Student: A tryptophan sits between two cysteines in a loop of our target, an HNH endonuclease. How does a nanobody fit around it?

The target sequence is MARRHSKQDPYGDSHGEEEAPAPPPSCWLCGRATGKTIIWHHPVPKSRGGRDVVPMHAICQQTLTLNFTNSELQRHGMDVESLLANPNVRKFVDWVANKDPDFTATLARKKR

The starting binder is EVQLVESGGGLVQPGGSLRLSCAASGFKFSARLMSWVRQAPGKGLEWIGRILYGGDAEYNPSLKSLVTISRDNSKNTLYLQMNSLRAEDTATYYCARVRRYFPPNYLGFDIWGQGTTVTVSS

Predicted complex (target, then binder):
């Protein structure tokens, strides 16, 4: 087990004590580096008591809004594994995996 | 019992190539971002790259031409291919699971392997 080190380490519980080049922050959902625009997403909606924020691409946040209700996000929104279990969300993250960090597109709404 | 176990390290001559493996168990591998990190003797940790759920990877720019990260989700295995190795690539190489990010800007690793040692020497 690695020892925890100081608050200057962007990798959290890493072994490092030296300043290493930090990787760019990554989107909480898709994992790609963030670009010039960062959405600070509430995994649990603010209207449902959510206080935590995570960095996301705008298009990635839009995908969550299109695929989940606020009630579903209140129950499961902090668990990325549960979000990725939705086939539309998984297909989306695989589709954007090679896109530029600031990539945008119009996302189609799923019909009944 | 989440585990990451690296293998494939050893002695290699300068200019050689080596492929490291990391066997993952105890979690849904295909739903986690993974990373390779190395530590040369007497030095700090150096991030090599991170790999996305479907196999696309992002690299430390200083290492980008020397390494390729891949994953096989059906085998729960992460790979690091290294080419044109030099003495300065001598290090312990660690496989790490990227932490789910809470709170903001806390982007680190929650599980590490024990590491595998690569020695590049004549």
């Amino acid at each position: 087990m690695a020892r925890r080190h100081s608050k200057q380490d962007p990798y959290g519980d890493s072994h490092g004590e030296e300043e290493a080049p930090a990787p760019p922050p990554s989107c909480w959902l898709c994992g790609r580096a963030t670009g010039k625009t960062i959405i600070w997403h509430h995994p649990v909606p603010k209207s449902r008591g959510g206080r935590d924020v995570v960095p996301m691409h705008a298009i990635c946040q839009q995908t969550l809004t299109l695929n989940f209700t606020n009630s579903e996000l209140q129950r499961h929104g902090m668990d990325v594994e549960s979000l990725l279990a939705n086939p539309n969300v998984r297909k989306f993250v695989d589709w954007v995996a090679n896109k530029d960090p600031d990539f945008t597109a119009t996302l189609a709404r799923k019909k009944r | 019992e989440v585990q990451l176990v690296e293998s494939g390290g050893g002695l290699v001559q300068p200019g050689g190539s080596l492929r490291l493996s990391c066997a993952a168990s105890g979690f849904k591998f295909s739903a986690r971002l993974m990373s390779w990190v190395r530590q040369a003797p007497g030095k700090g940790l150096e991030w090599i790259g991170r790999i996305l759920y479907g196999g696309d990877a992002e690299y430390n720019p200083s290492l980008k031409s020397l390494v390729t990260i891949s994953r096989d989700n059906s085998k729960n295995t992460l790979y690091l291919q290294m080419n044109s190795l030099r003495a300065e690539d001598t290090a312990t190489y660690y496989c790490a699971r990227v932490r789910r990010y809470f709170p903001p800007n806390y982007l680190g690793f929650d599980i590490w392997g024990q590491g595998t040692t690569v020695t590049v020497s004549s």

Tutor: All the structures and outcomes here are computed, from predicted complexes assessed at their interface, and none is measured. Numbering is sequential along each chain, with no antibody scheme.

Student: The first step is G to S at position 54 in CDR2, where glycine grazes target R90 and D94. Does the binder bind better?

Tutor: No, it is predicted to bind far worse, and the start remains the incumbent, our best design so far. No reliable pose emerges. Perhaps this turn needs glycine's flexibility or small size.

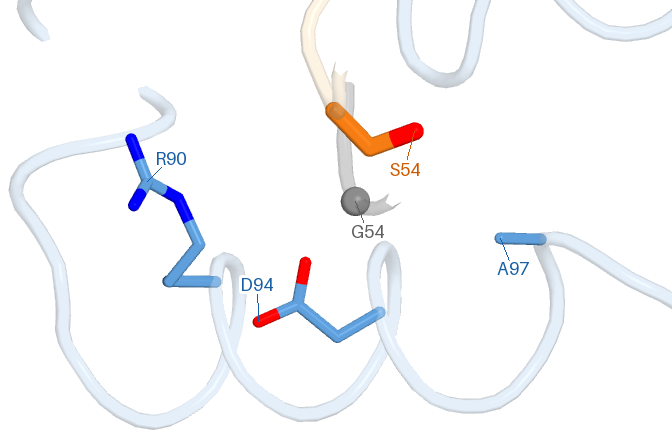
G to S at position 54 near target R90, D94 and A97, with the old side chain gray, the new one orange and target residues blue. Dashes in these pictures mark polar contacts in a single prediction; only those that persist from model to model count as bonds in the text.

Student: Binder L33 in CDR1 rests against target G31. Would L to Y at position 33 bind weaker or stronger?

Tutor: Much weaker, the prediction says, so leucine stays. The complex is uncertain, but a ring may be too bulky so near the target's backbone.

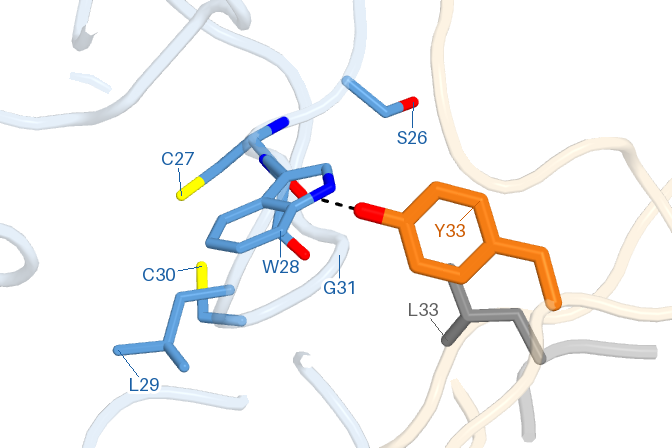
L to Y at position 33, beside the target loop from S26 to G31.

Student: Next come R to Y at position 50 and G to P at position 108. The arginine hydrogen-bonds to the backbone of target P24 and G31, and the glycine brushes target Y11. Is binding unaffected?

Tutor: No, predicted binding drops sharply, and neither is kept. The binder has no dependable placement. Lost hydrogen bonds or a stiffened CDR3 could be responsible.

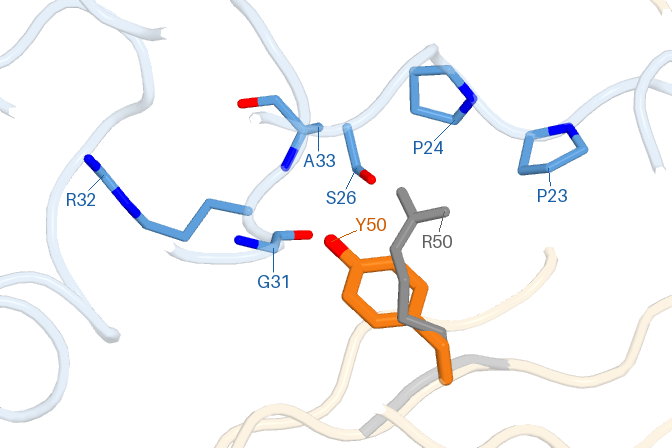
R to Y at position 50, overlaid on the earlier pose near target P24 and G31.

Student: Binder A31 in CDR1 touches target E81. Does binding get worse or better with A to L at position 31?

Tutor: Better, in the prediction, and this becomes the incumbent. Leucine keeps E81 and reaches target L84, while the pose shifts and binder L107 leaves target S26. The longer nonpolar side chain probably covers more of the helix.

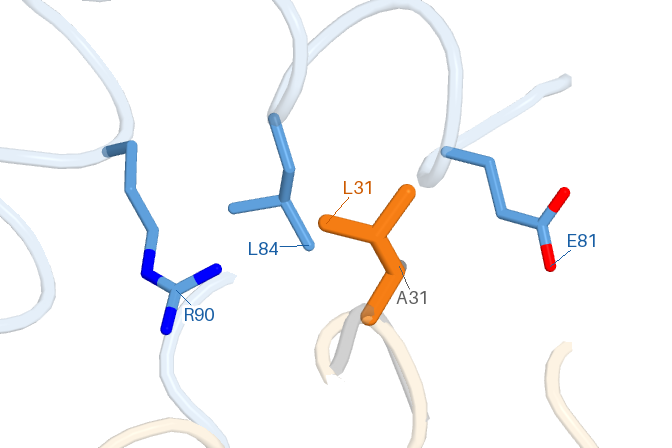
A to L at position 31, with target E81, L84 and R90.

Student: Take L to W at position 52 with N to Y at position 105. The leucine lies against target G31, R32 and A97, while the asparagine has no regular partner. Tell me whether binding is better or worse.

Tutor: Far worse, as modelled, so both are dropped. No convincing complex forms. Tryptophan may crowd the space leucine fills, though the tyrosine could also be at fault.

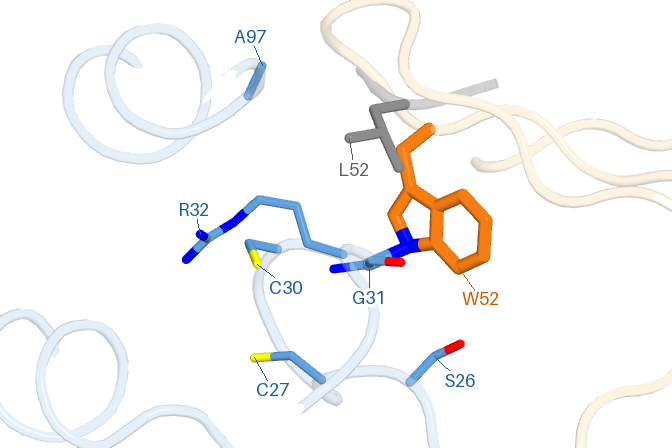
L to W at position 52, among target G31, R32 and A97.

Student: Binder Y101 in CDR3 leans on target M78. Predict the consequence of Y to G at position 101.

Tutor: Much weaker engagement is expected, and the incumbent holds. The pose becomes unreliable, possibly because this design depends on the ring's contact or its support of the loop.

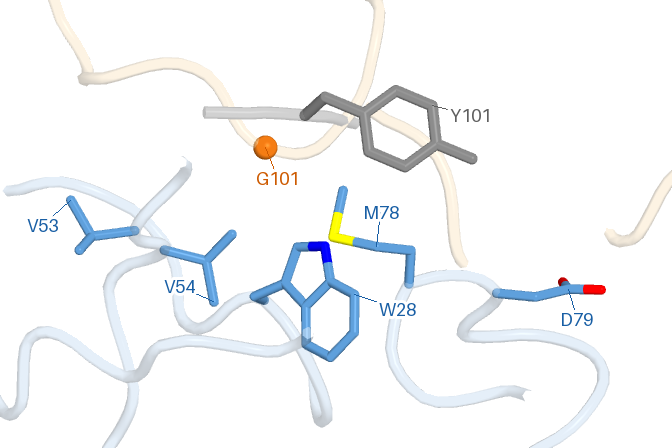
Y to G at position 101, near target W28, V54 and M78.

Student: Binder R100 makes a salt bridge with target E81, touches V80 and hydrogen-bonds through its backbone to W28. Does R to P at position 100 improve binding?

Tutor: No, computed binding is far worse, so the incumbent is unchanged. There is no trustworthy pose. Proline lacks both the charge and a backbone NH, which may matter here.

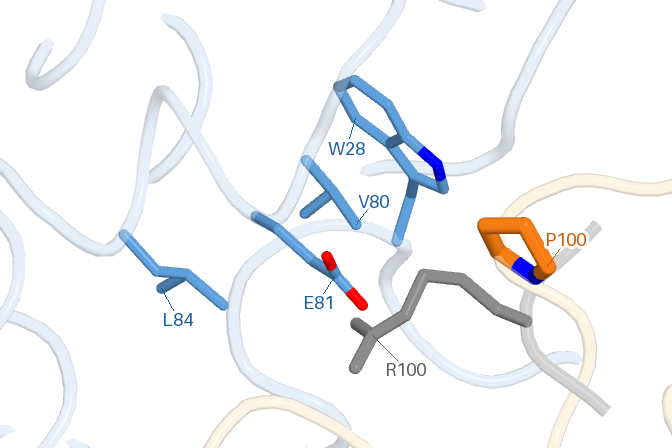
R to P at position 100, with target W28, V80 and E81.

Student: Now L to F at position 52, with G to A at position 108. The leucine meets target G31, R32 and A97, and the glycine has no lasting contact. Weaker or stronger?

Tutor: Much weaker by prediction, with no settled pose, and neither carries forward. An aromatic ring may again fit poorly, but the alanine's effect cannot be separated out.

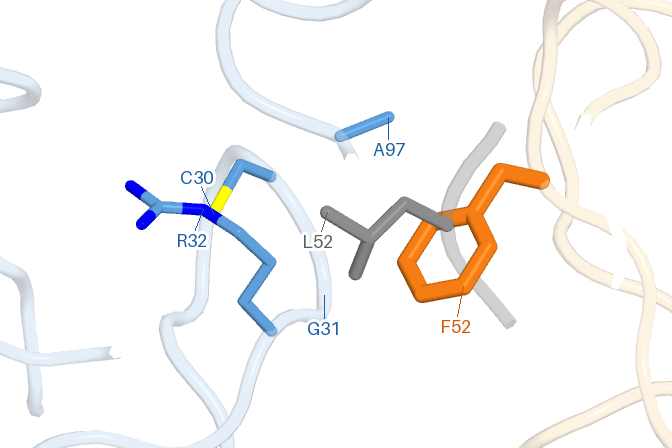
L to F at position 52, beside target G31, R32 and A97.

Student: This step pairs D to V at position 56 with R to P at position 100. The aspartate touches target A97, and the arginine holds target W28, V80 and E81. Is it true that binding is unaffected?

Tutor: No, predicted binding rises, and both enter the incumbent. Valine contacts target A97 and N98, while proline only skims W28 and V80. In the shifted pose, binder R32 meets target E81 and binder Y53's backbone bonds to target R90. Proline alone fares badly, so valine makes the difference here, perhaps because a nonpolar group suits A97 better than a charge. Valine without proline is untested.

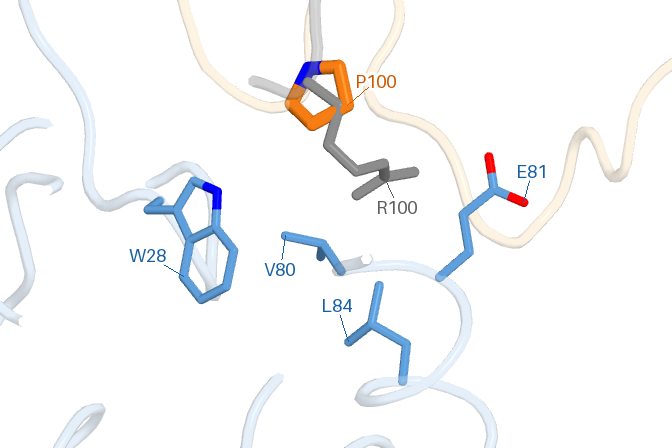
R to P at position 100, near target W28, V80, E81 and L84.

Student: Binder V56 contacts target A97 and N98, and binder L107 grazes target P23. Is binding worse or better with V to S at position 56 and L to E at position 107?

Tutor: Worse, as computed, so neither stays. The pose moves, with serine hydrogen-bonding to target N98 and glutamate to target S6. Those bonds may not repay the cost of taking polar groups out of water.

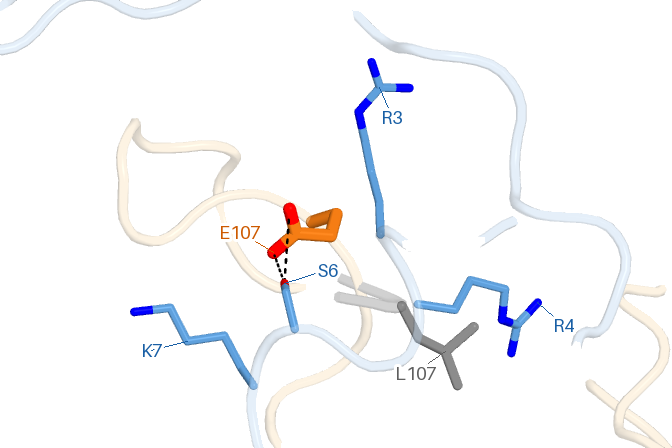
L to E at position 107 near target R4 and S6, with the old binder overlaid on the new pose.

Student: Binder L52 now touches target G31 and A97. Tell me whether L to G at position 52 leaves binding better or worse.

Tutor: Far worse in the model, and leucine remains. The binder finds no clear seat, plausibly because glycine leaves a hole between those residues.

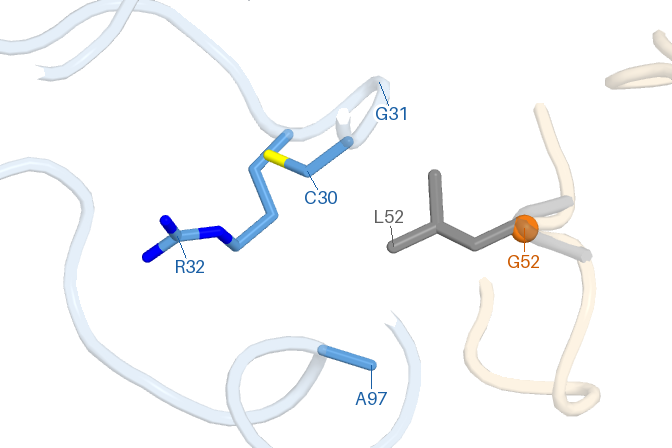
L to G at position 52, overlaid on the earlier pose near target G31 and A97.

Student: Binder R50 lies against target P24 and bonds to its backbone, while binder L107 skims P23. Predict the consequence of R to S at position 50 with L to Y at position 107.

Tutor: Expected engagement is much weaker, and both are discarded. No pose is credible. Serine may be too short to replace arginine, although position 50 never changes alone.

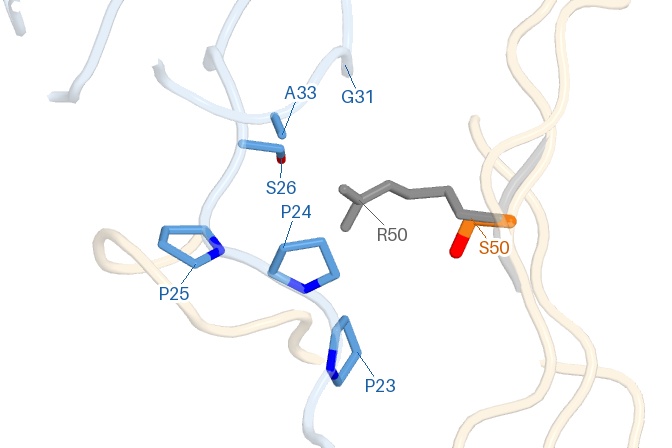
R to S at position 50, overlaid on the earlier pose near target P23, P24 and G31.

Student: In this incumbent, binder Y101 only brushes target W28 and V54. Does Y to G at position 101 make it bind better?

Tutor: Yes, predicted binding goes up, giving a new incumbent. The backbones of binder G101 and F102 hydrogen-bond with that of target S26. Binder P100 settles on target W28 and L52 regains target R32, while binder W47 and R50 release the target's P23 and P24 stretch. Glycine seemingly lets the backbones approach. The same replacement does badly before V56 and P100 arrive, so context matters.

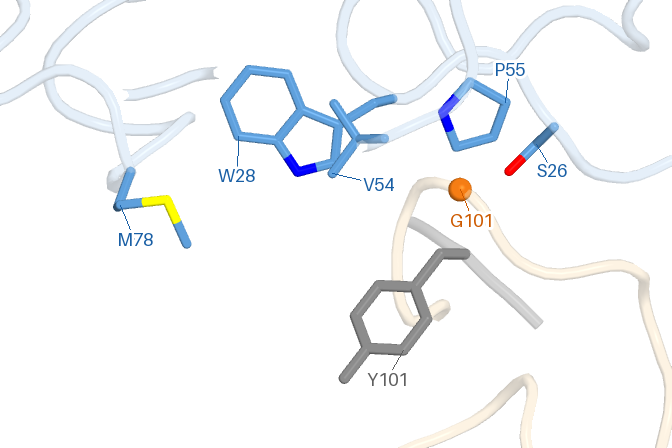
Y to G at position 101, with target S26, W28 and V54.

Student: Binder G101 bonds to target S26, and binder N105 has no steady partner. Would G to N at position 101 with N to F at position 105 bind weaker or stronger?

Tutor: Much weaker, by prediction, so neither is retained. Asparagine bonds to target S26's backbone and touches P55, and phenylalanine reaches target W40, V54 and P55. But the pose shifts, parting binder F102 from S26 and P100 from W28. The backbone pairing is probably worth more than the added packing.

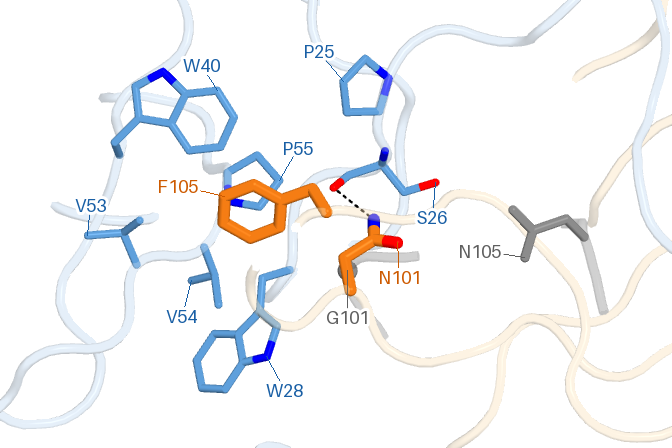
G to N at position 101 and N to F at position 105, near target S26, W40, V54 and P55.

Student: Binder L52 sits against target G31, R32 and A97. Would L to I at position 52 leave binding unaffected?

Tutor: No, modelled binding falls steeply, and the incumbent stands. Isoleucine keeps those partners and binder W47 regains target P23, but hydrogen bonds vanish from binder S30 to target R90, Y53 to L29, and G101 to S26's backbone. Branching nearer the main chain may push the binder out of alignment.

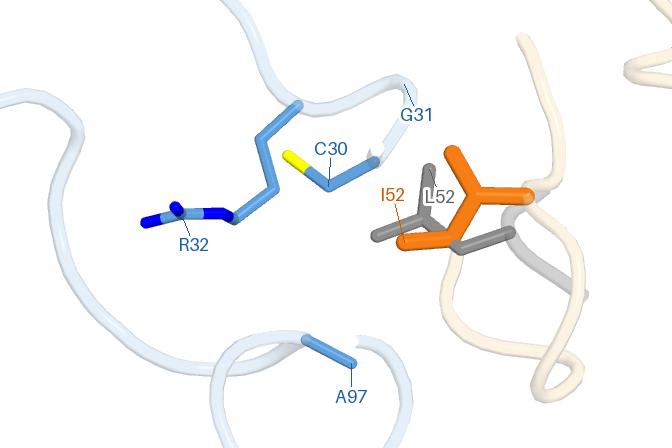
L to I at position 52, among target G31, R32 and A97.

Student: With binder G101 paired to target S26, does G to A at position 101 make binding worse or better?

Tutor: Worse, the prediction suggests, so glycine stays. Alanine merely grazes target W28 and V54, binder F102 loses its backbone pairing with S26, and the earlier contacts with target P23 and P24 return. Even a methyl group seems to hinder the close approach.

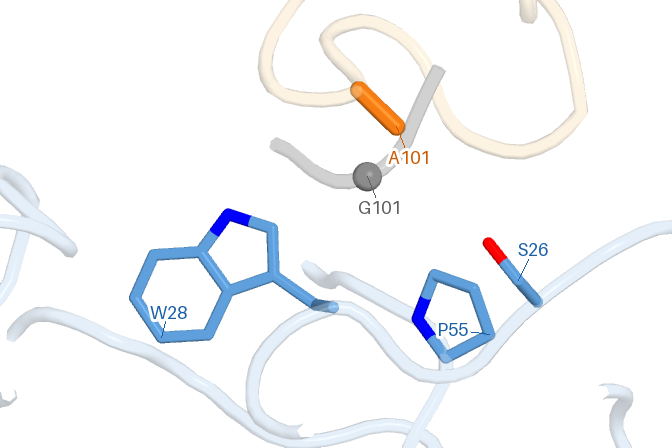
G to A at position 101, beside target S26, W28 and P55.

Student: Which design ranks best overall?

Tutor: The one carrying L31, V56, P100 and G101, predicted to bind far better than the start, with a confidently modelled interface.

Its sequence is EVQLVESGGGLVQPGGSLRLSCAASGFKFSLRLMSWVRQAPGKGLEWIGRILYGGVAEYNPSLKSLVTISRDNSKNTLYLQMNSLRAEDTATYYCARVRPGFPPNYLGFDIWGQGTTVTVSS

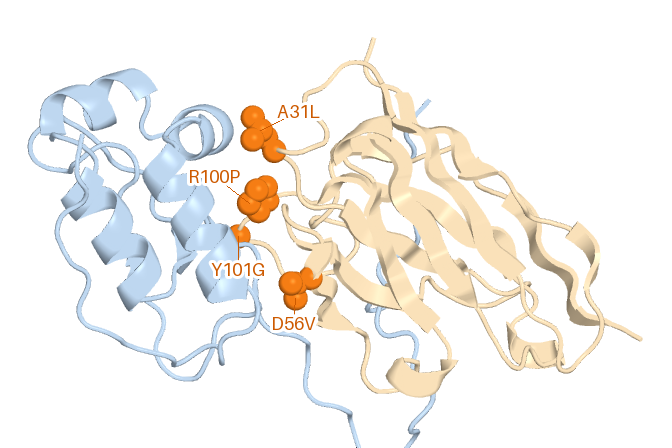
The whole final complex, with the target pale blue, the binder pale orange and side chains that differ from the start as orange spheres.

Student: What does this target want from a binder?

Tutor: In CDR3, the predictions favor glycine at 101, given V56 and P100, so that the backbone pairs with target S26 while proline rests on W28. In CDR1, they favor leucine at 31 against target E81, which also forms a salt bridge with binder R32.

In CDR2, they favor leucine at 52 against target G31, R32 and A97, and valine at 56 beside A97 and N98. Binder Y53 lies on target C30, L84 and V93, while binder R50, Y53 and E58 hydrogen-bond to the target loop's backbone.

They disfavor tyrosine at 33, serine at 54, and shrinking or rebranching L52. Aromatics at 52 and replacements of R50 also look risky, though that evidence comes from paired changes. Above all, they discourage gaining side-chain contacts at the expense of the backbone pairing with target S26.